# Designing a minibinder against ribosome-binding factor A from Spirochaetota

Target sequence: MPELRLKKVETLLQQEISIMINTNKVKDPRVSTLISVFRAEVSKDLNYAKIYVSGMVEEEQIEKSVHALNHAAGFIQAMLRKRLRIKKIPRLSFFQDRSIEEGFIINKKIEGLIS

Starting binder: MEEIAEIMREIIELMEELKDDDDAADELIETLEKLLKALRKNGSYKIAALAYEKLDQMFNYYERKGALPEEIRREREDFMEELKRLREERRRRQ

Co-folded model of the target and the binder:
């Protein structure tokens, strides 16, 4: 049961933070609206969450967005508290998601072996 | 990437307008087709994968909020399947 509740919180954070970015609720020009949350990892005690983002922007812009999102982490947490009816909103840390690039590199290696 | 990113920005705006603008659904369908055309022409695996994940998240969100018109629901499955097929094709080439 705790693992199912944790997954629900992760899904809600993923969805709500992405929408906040898409609708310009994080009012920092370094945060591109093309950035989305691709993964959220919430600690078992709900004290901390790691938020992984990526988007259709250049690497430099992703880095700027991540820096700005971390600077705004407290504001985003407060906004989530207003938007979500859950008792505890974890403290947020933002990271670049590299899972898409990692998948591409792995597939390229497999294709090379077959050729 | 700049053309495809601009089309994606239009899609984001249109999806936000679905509740309040009677014409937004028709415009969204046209813009989704425009995205597929641009991806077929110039989309790498990375760009197709980013587009798929973004749109899957947005469709799921607006569906959960009850904000997807019926005509969008009918088009969504075919569109997402075509986008998935394009992503997989590009994965094998790039």
């Amino acid at each position: 049961m705790p693992e199912l509740r944790l997954k629900k919180v992760e899904t809600l954070l993923q969805q709500e933070i992405s929408i906040m970015i898409n609708t310009n609720k994080v009012k920092d020009p370094r945060v591109s609206t093309l950035i989305s949350v691709f993964r959220a990892e919430v600690s078992k005690d709900l004290n901390y969450a790691k938020i992984y983002v990526s988007g259709m922007v250049e690497e430099e812009q992703i880095e700027k967005s991540v820096h700005a999102l971390n600077h705004a982490a407290g504001f985003i947490q407060a906004m989530l508290r207003k938007r979500l009816r859950i008792k505890k909103i974890p403290r947020l840390s933002f990271f670049q998601d590299r899972s898409i690039e990692e998948g591409f590199i792995i597939n390229k290696k497999i294709e090379g072996l077959i050729s | 990437m700049e053309e495809i990113a601009e089309i994606m920005r239009e899609i984001i705006e249109l999806m936000e307008e679905l509740k309040d603008d009677d014409d937004a659904a028709d415009e969204l369908i046209e813009t989704l087709e425009k995205l597929l055309k641009a991806l077929r022409k110039n989309g790498s695996y990375k760009i197709a994968a980013l587009a798929y994940e973004k749109l899957d998240q947005m469709f799921n969100y607006y569906e959960r909020k009850g904000a997807l018109p019926e005509e969008i629901r009918r088009e969504r499955e075919d569109f997402m399947e075509e986008l998935k097929r394009l992503r997989e094709e590009r994965r094998r080439r790039q």

Every structure and binding effect we will discuss is predicted by computation, and none has been measured at the bench.

## The binder's tail and helix 3

We begin with the starting binder as our template and make two changes, R91L and Q94V. R91 rests against target N107, while Q94 touches target F104 and hydrogen-bonds through backbone to K108. The pair is predicted to be neutral, so the template stands. L91 takes over the F104 and K108 contacts as V94 lets go, which looks like an even trade.

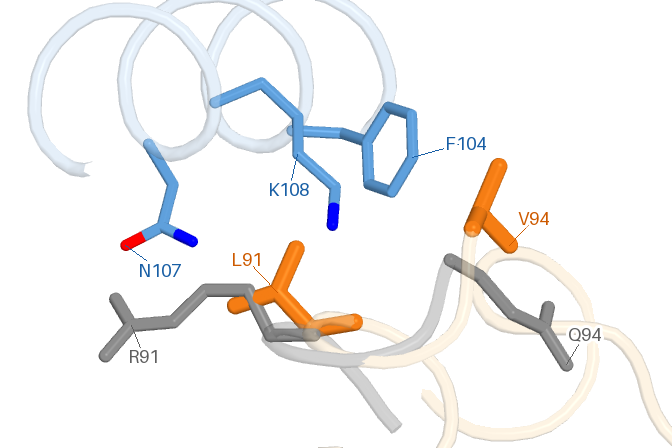
R91L and Q94V beside target F104, N107 and K108, with old side chains gray, new ones orange and target residues blue. Only one of the repeated predictions is pictured each time, with dashes for its possible hydrogen bonds; the description keeps to bonds found in a majority of the models.

Next is A51K, in helix 3, where the alanine only grazes target M56. This candidate is a far poorer predicted binder, and it cannot be placed reliably on the target. A long, charged lysine probably fits badly in a spot suited to a methyl group.

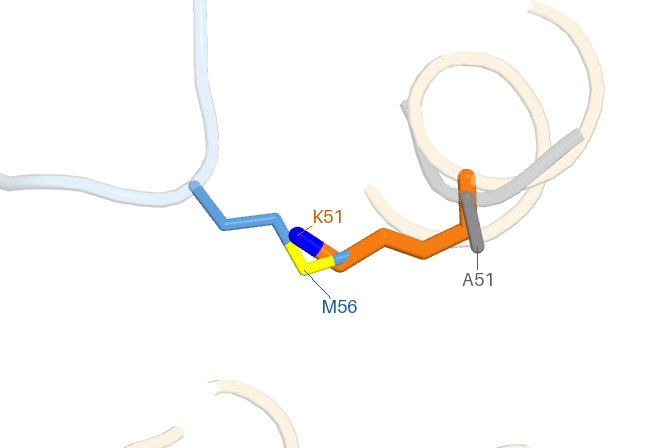
A51K, laid onto the template's pose, near target M56.

Now take M8H, R9Y and L50V. In helix 1, M8 touches target L34 and M56, and R9 touches L34; in helix 3, L50 nestles among target F38, G55, M56 and I100. The changes are predicted to impair binding, and the pose becomes uncertain. A polar histidine and a shorter valine could each weaken this hydrophobic packing, but we cannot single out a cause.

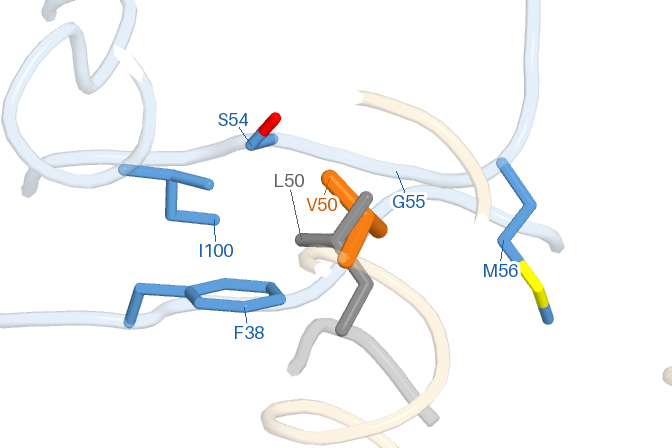
L50V among target F38, S54, G55, M56 and I100.

The following candidate combines Y45I, Q57F and R91N. Y45 lies against target F104, Q57 hydrogen-bonds to the backbone of target V37, and R91 meets target N107. The modelled interface deteriorates sharply, leaving no dependable pose. Phenylalanine cannot supply the glutamine's hydrogen bond, which is one plausible cause among these changes.

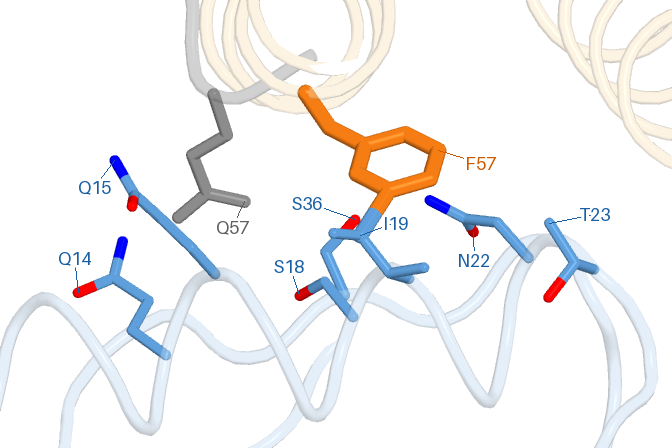
Q57F with target Q14, Q15, S18, I19, N22, T23 and S36.

Consider K54Q alone. This helix 3 lysine hydrogen-bonds to target N22 and S36, and to the backbone of T33 and I35. The change is predicted to improve binding greatly, and the candidate becomes our template. Q54 keeps just the S36 bond, while binder Y61 gains contact with target Q15. Why would fewer bonds help? Perhaps burying the lysine's charge costs more than its bonds repay, and neutral glutamine avoids that cost.

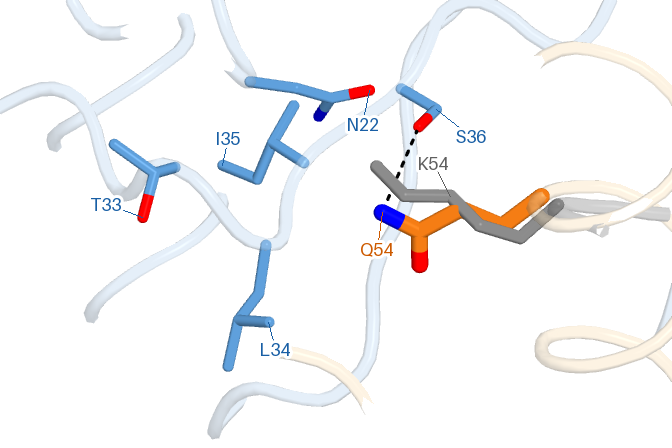
K54Q beside target N22, T33, L34, I35 and S36.

Farther along the helix, we try M58L and Y61H. M58 skims target I19 and N22, and Y61 covers target Q15 and I19. The pair is predicted to be deleterious, and we leave it behind. L58 stays marginal, H61 retains only I19, and binder K65 loses a salt bridge to target E16. The smaller ring may cover the target helix less well, though neither change is isolated.

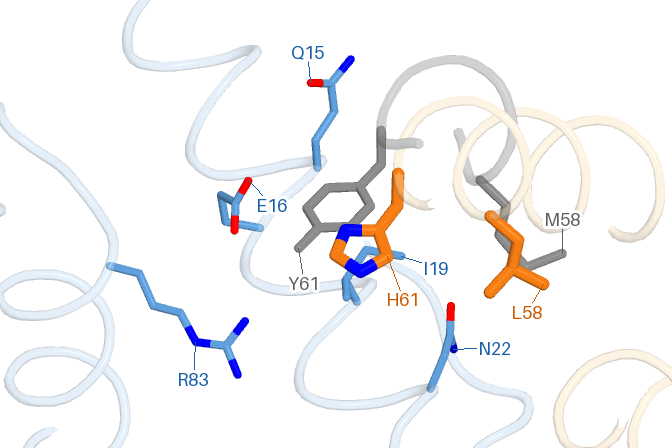
Y61H and M58L with target Q15, E16, I19, N22 and R83.

## Around the target's hydrophobic patches

Our next changes are M1Q, I12L and Y45V. The binder's M1 touches target M56, V57 and E58, its I12 meets N22, and its Y45 meets F104. The result is a poorer predicted binder. V45 still reaches F104, but Q1 and L12 make only faint contact, and binder I4 leaves target M56. Looser packing along helix 1 is a reasonable explanation.

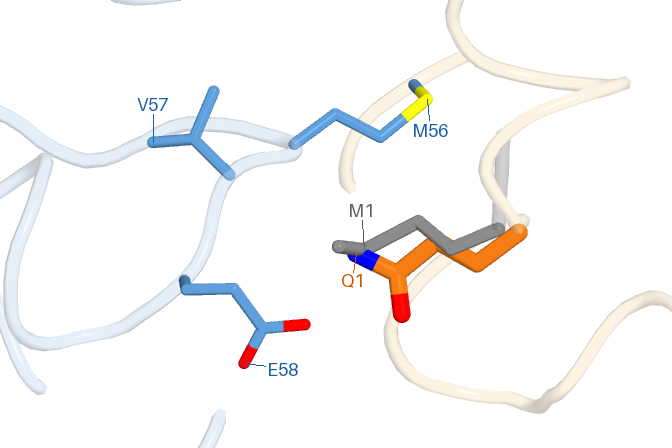
M1Q near target M56, V57 and E58.

Then come I47A, A49L and R91N. I47 and A49 lightly brush target M56 and I100, respectively, while R91 now lies along target F104 and N107. Here the modelled interface deteriorates, so the template remains. L49 reaches I100, but N91 has no lasting contact and binder M8 loses target L34. Those losses may outweigh the gain.

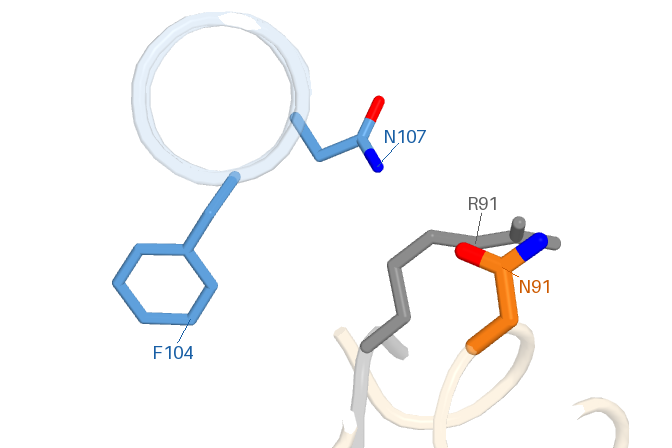
R91N near target F104 and N107.

Now we pair I12F with E53V. I12 sits against target N22, and E53 against target F38. This is a much better predicted binder, and we carry both changes forward. F12 spans N22 and L34, V53 keeps F38, and binder Q54 adds a hydrogen bond to the backbone of target L34. The ring plausibly fills spare room, while valine removes a charge from beside an aromatic side chain. Either or both could be responsible.

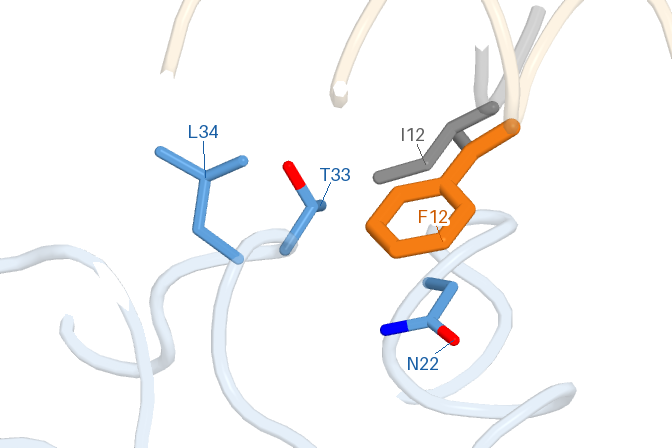
I12F beside target N22, T33 and L34.

## The target's strands and neighboring loops

Let us look at Q54M with Q57N. Q54 hydrogen-bonds to target S36 and the L34 backbone, and Q57 to target S18 and the V37 backbone. Predicted binding is essentially unchanged, and we keep the template. M54 trades its hydrogen bonds for packing against L34 and M56, while N57 keeps its predecessor's bonds and adds one to target Q14. These effects may cancel, or both may be small. Methionine, like glutamine, leaves position 54 uncharged.

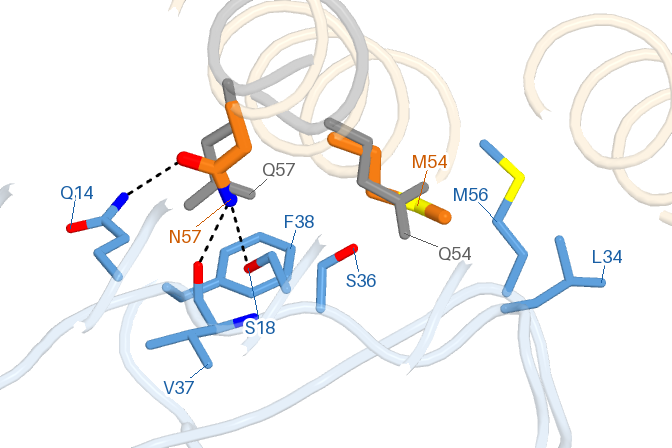
Q57N and Q54M with target Q14, S18, L34, S36, V37, F38 and M56.

What about L50I alone? The leucine contacts target F38, G55, M56 and I100. The change is predicted to be neutral and is not kept at this point. Isoleucine loses I100 but holds the rest, suggesting that either shape serves this hydrophobic site.

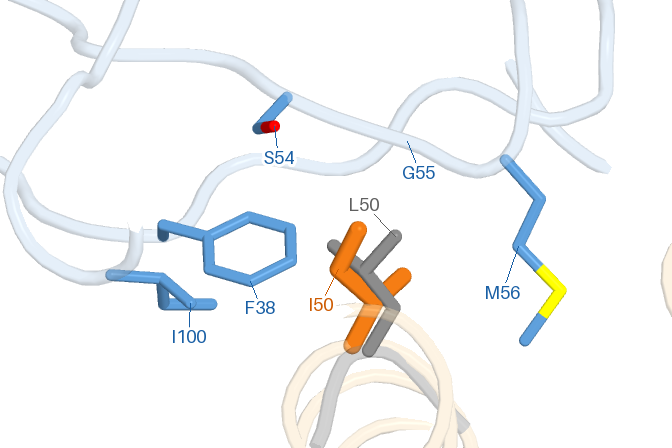
L50I among target F38, S54, G55, M56 and I100.

We turn to R9E, F12V and V53Y. R9 touches target L34, F12 covers target N22 and L34, and V53 meets target F38. Together they are predicted to impair binding severely. E9 still touches L34, but V12 no longer does. Y53 gains hydrogen bonds to target Q14 and the V37 and F38 backbone, yet binder Q54 loses its bonds to L34 and S36. The bulky tyrosine may displace its neighbor while the small valine leaves a gap; the new bonds evidently do not compensate.

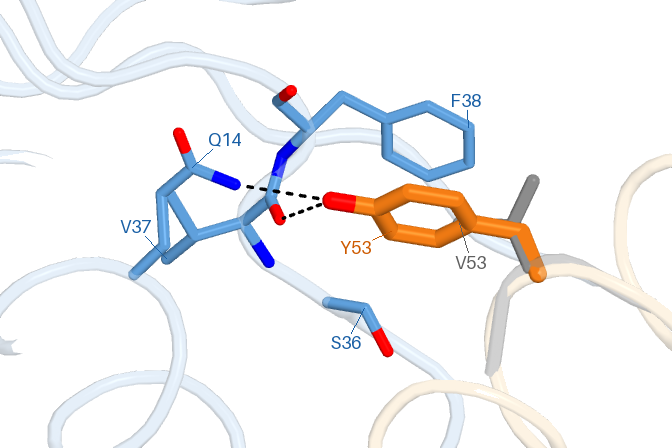
V53Y against target Q14, S36, V37 and F38.

In helix 1, we try A5K, where the alanine is just within reach of target L34 and M56. This is predicted to be neutral, so the template holds. K5 lies against both residues, but binder M8 loses L34, apparently exchanging one contact for another.

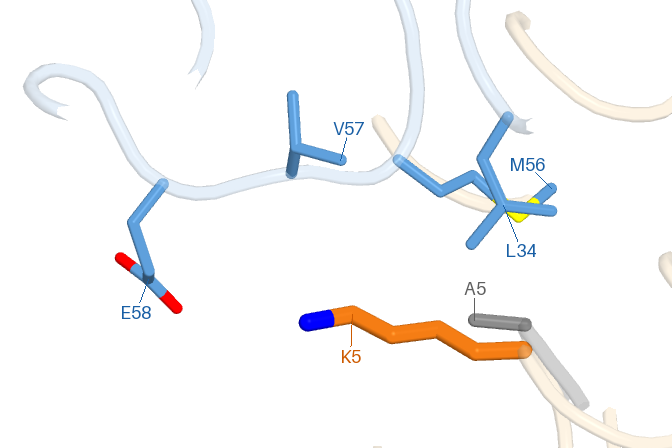
A5K near target L34, M56, V57 and E58.

A5L replaces the same alanine, with its light touch on target L34 and M56. This time we get a poorer predicted binder. Leucine also reaches both, but binder M8 loses L34 and binder I4 loses M56 as well. A branched side chain may crowd its neighbors more than flexible lysine does.

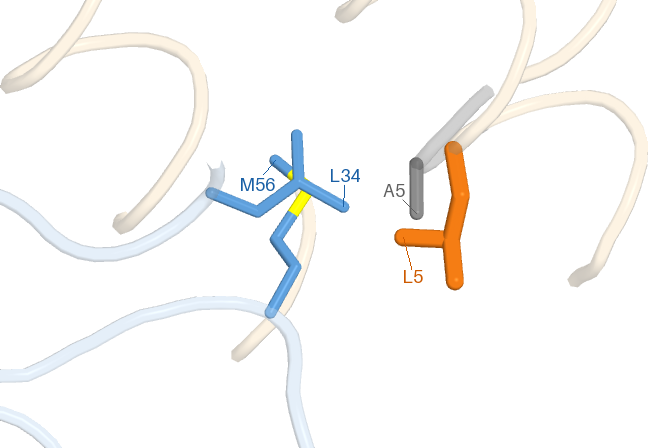
A5L near target L34 and M56.

## Along the target's helix

Here we combine L50I, Q57N and M58N. L50 occupies the hydrophobic site around target F38, Q57 bonds to target S18 and the V37 backbone, and M58 only grazes target I19. The modelled interface improves, and this candidate becomes the template. I50 again gives up I100, N57 again adds Q14, and N58 now rests on I19 and hydrogen-bonds to target N22. Since the first two changes appeared in neutral candidates, N58 is a tempting explanation, but it is never tested alone.

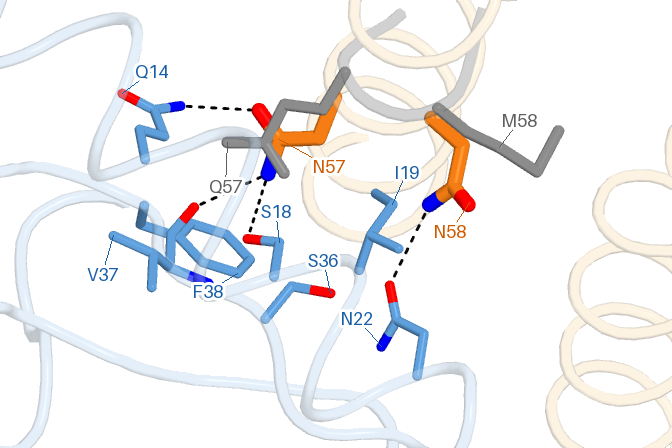
Q57N and M58N with target Q14, S18, I19, N22, S36, V37 and F38.

Now consider Y45W, Y62R and R64I. Y45 touches target F104, and Y62 brushes target I19 and T23. R64 lies against target L12, hydrogen-bonds to Q15 and forms a salt bridge with E16. The combination is predicted to be strongly deleterious, and we discard it. W45 shifts from F104 to I100, R62 stays peripheral, and I64 keeps only a faint touch on Q15. Losing the arginine's polar contacts is a likely contributor, though the other changes may matter too.

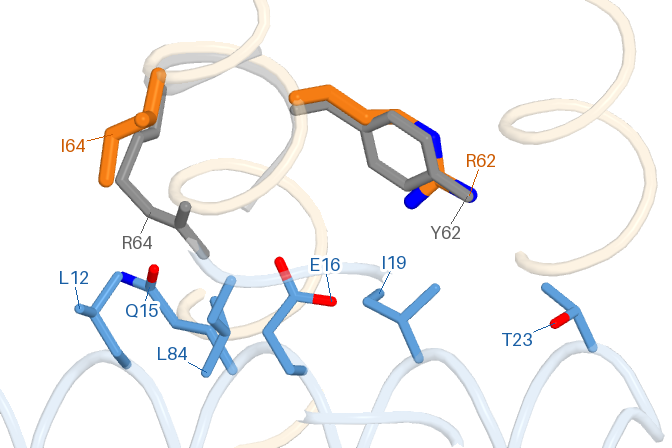
R64I and Y62R with target L12, Q15, E16, I19, T23 and L84.

## What this target asks of a binder

The best design carries I12F, L50I, E53V, K54Q, Q57N and M58N. It is a far better predicted binder than the start, with a confidently modelled interface.

Final binder: MEEIAEIMREIFELMEELKDDDDAADELIETLEKLLKALRKNGSYKIAAIAYVQLDNNFNYYERKGALPEEIRREREDFMEELKRLREERRRRQ

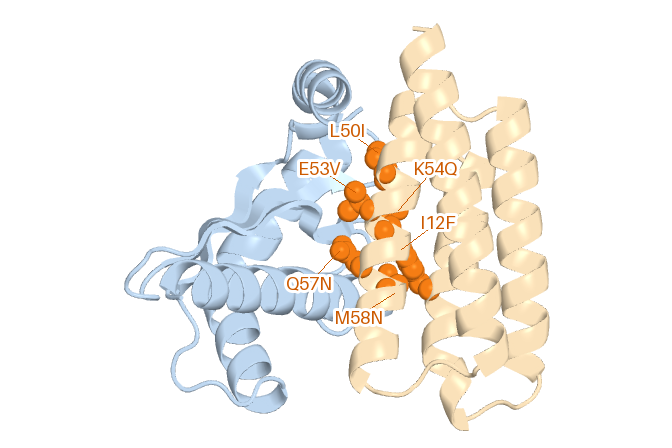
The final complex, with the target pale blue, the binder pale orange and side chains that differ from the start as orange spheres.

The predictions favor hydrophobic cover for target L34, F38 and M56. That means phenylalanine at binder position 12, leucine or isoleucine at 50 and a compact valine at 53, supported by M1, I4 and M8.

Beside these, they favor uncharged side chains: glutamine at binder position 54 for target S36 and the L34 backbone, an amide at 57 for S18 and the V37 backbone, and asparagine at 58 for N22. Toward the edges, the favored design keeps Y61 over target I19, Y45 against F104, and salt bridges from R64 and K65 to target E16 and from K46 to E101.

The clearest things to avoid, according to single changes, are lysine at binder positions 51 and 54 and leucine at 5. Combined changes also caution against aromatic rings at 53 and 57 and against removing R64. Throughout, the predictions tend to favor a new contact only when its neighbors keep theirs.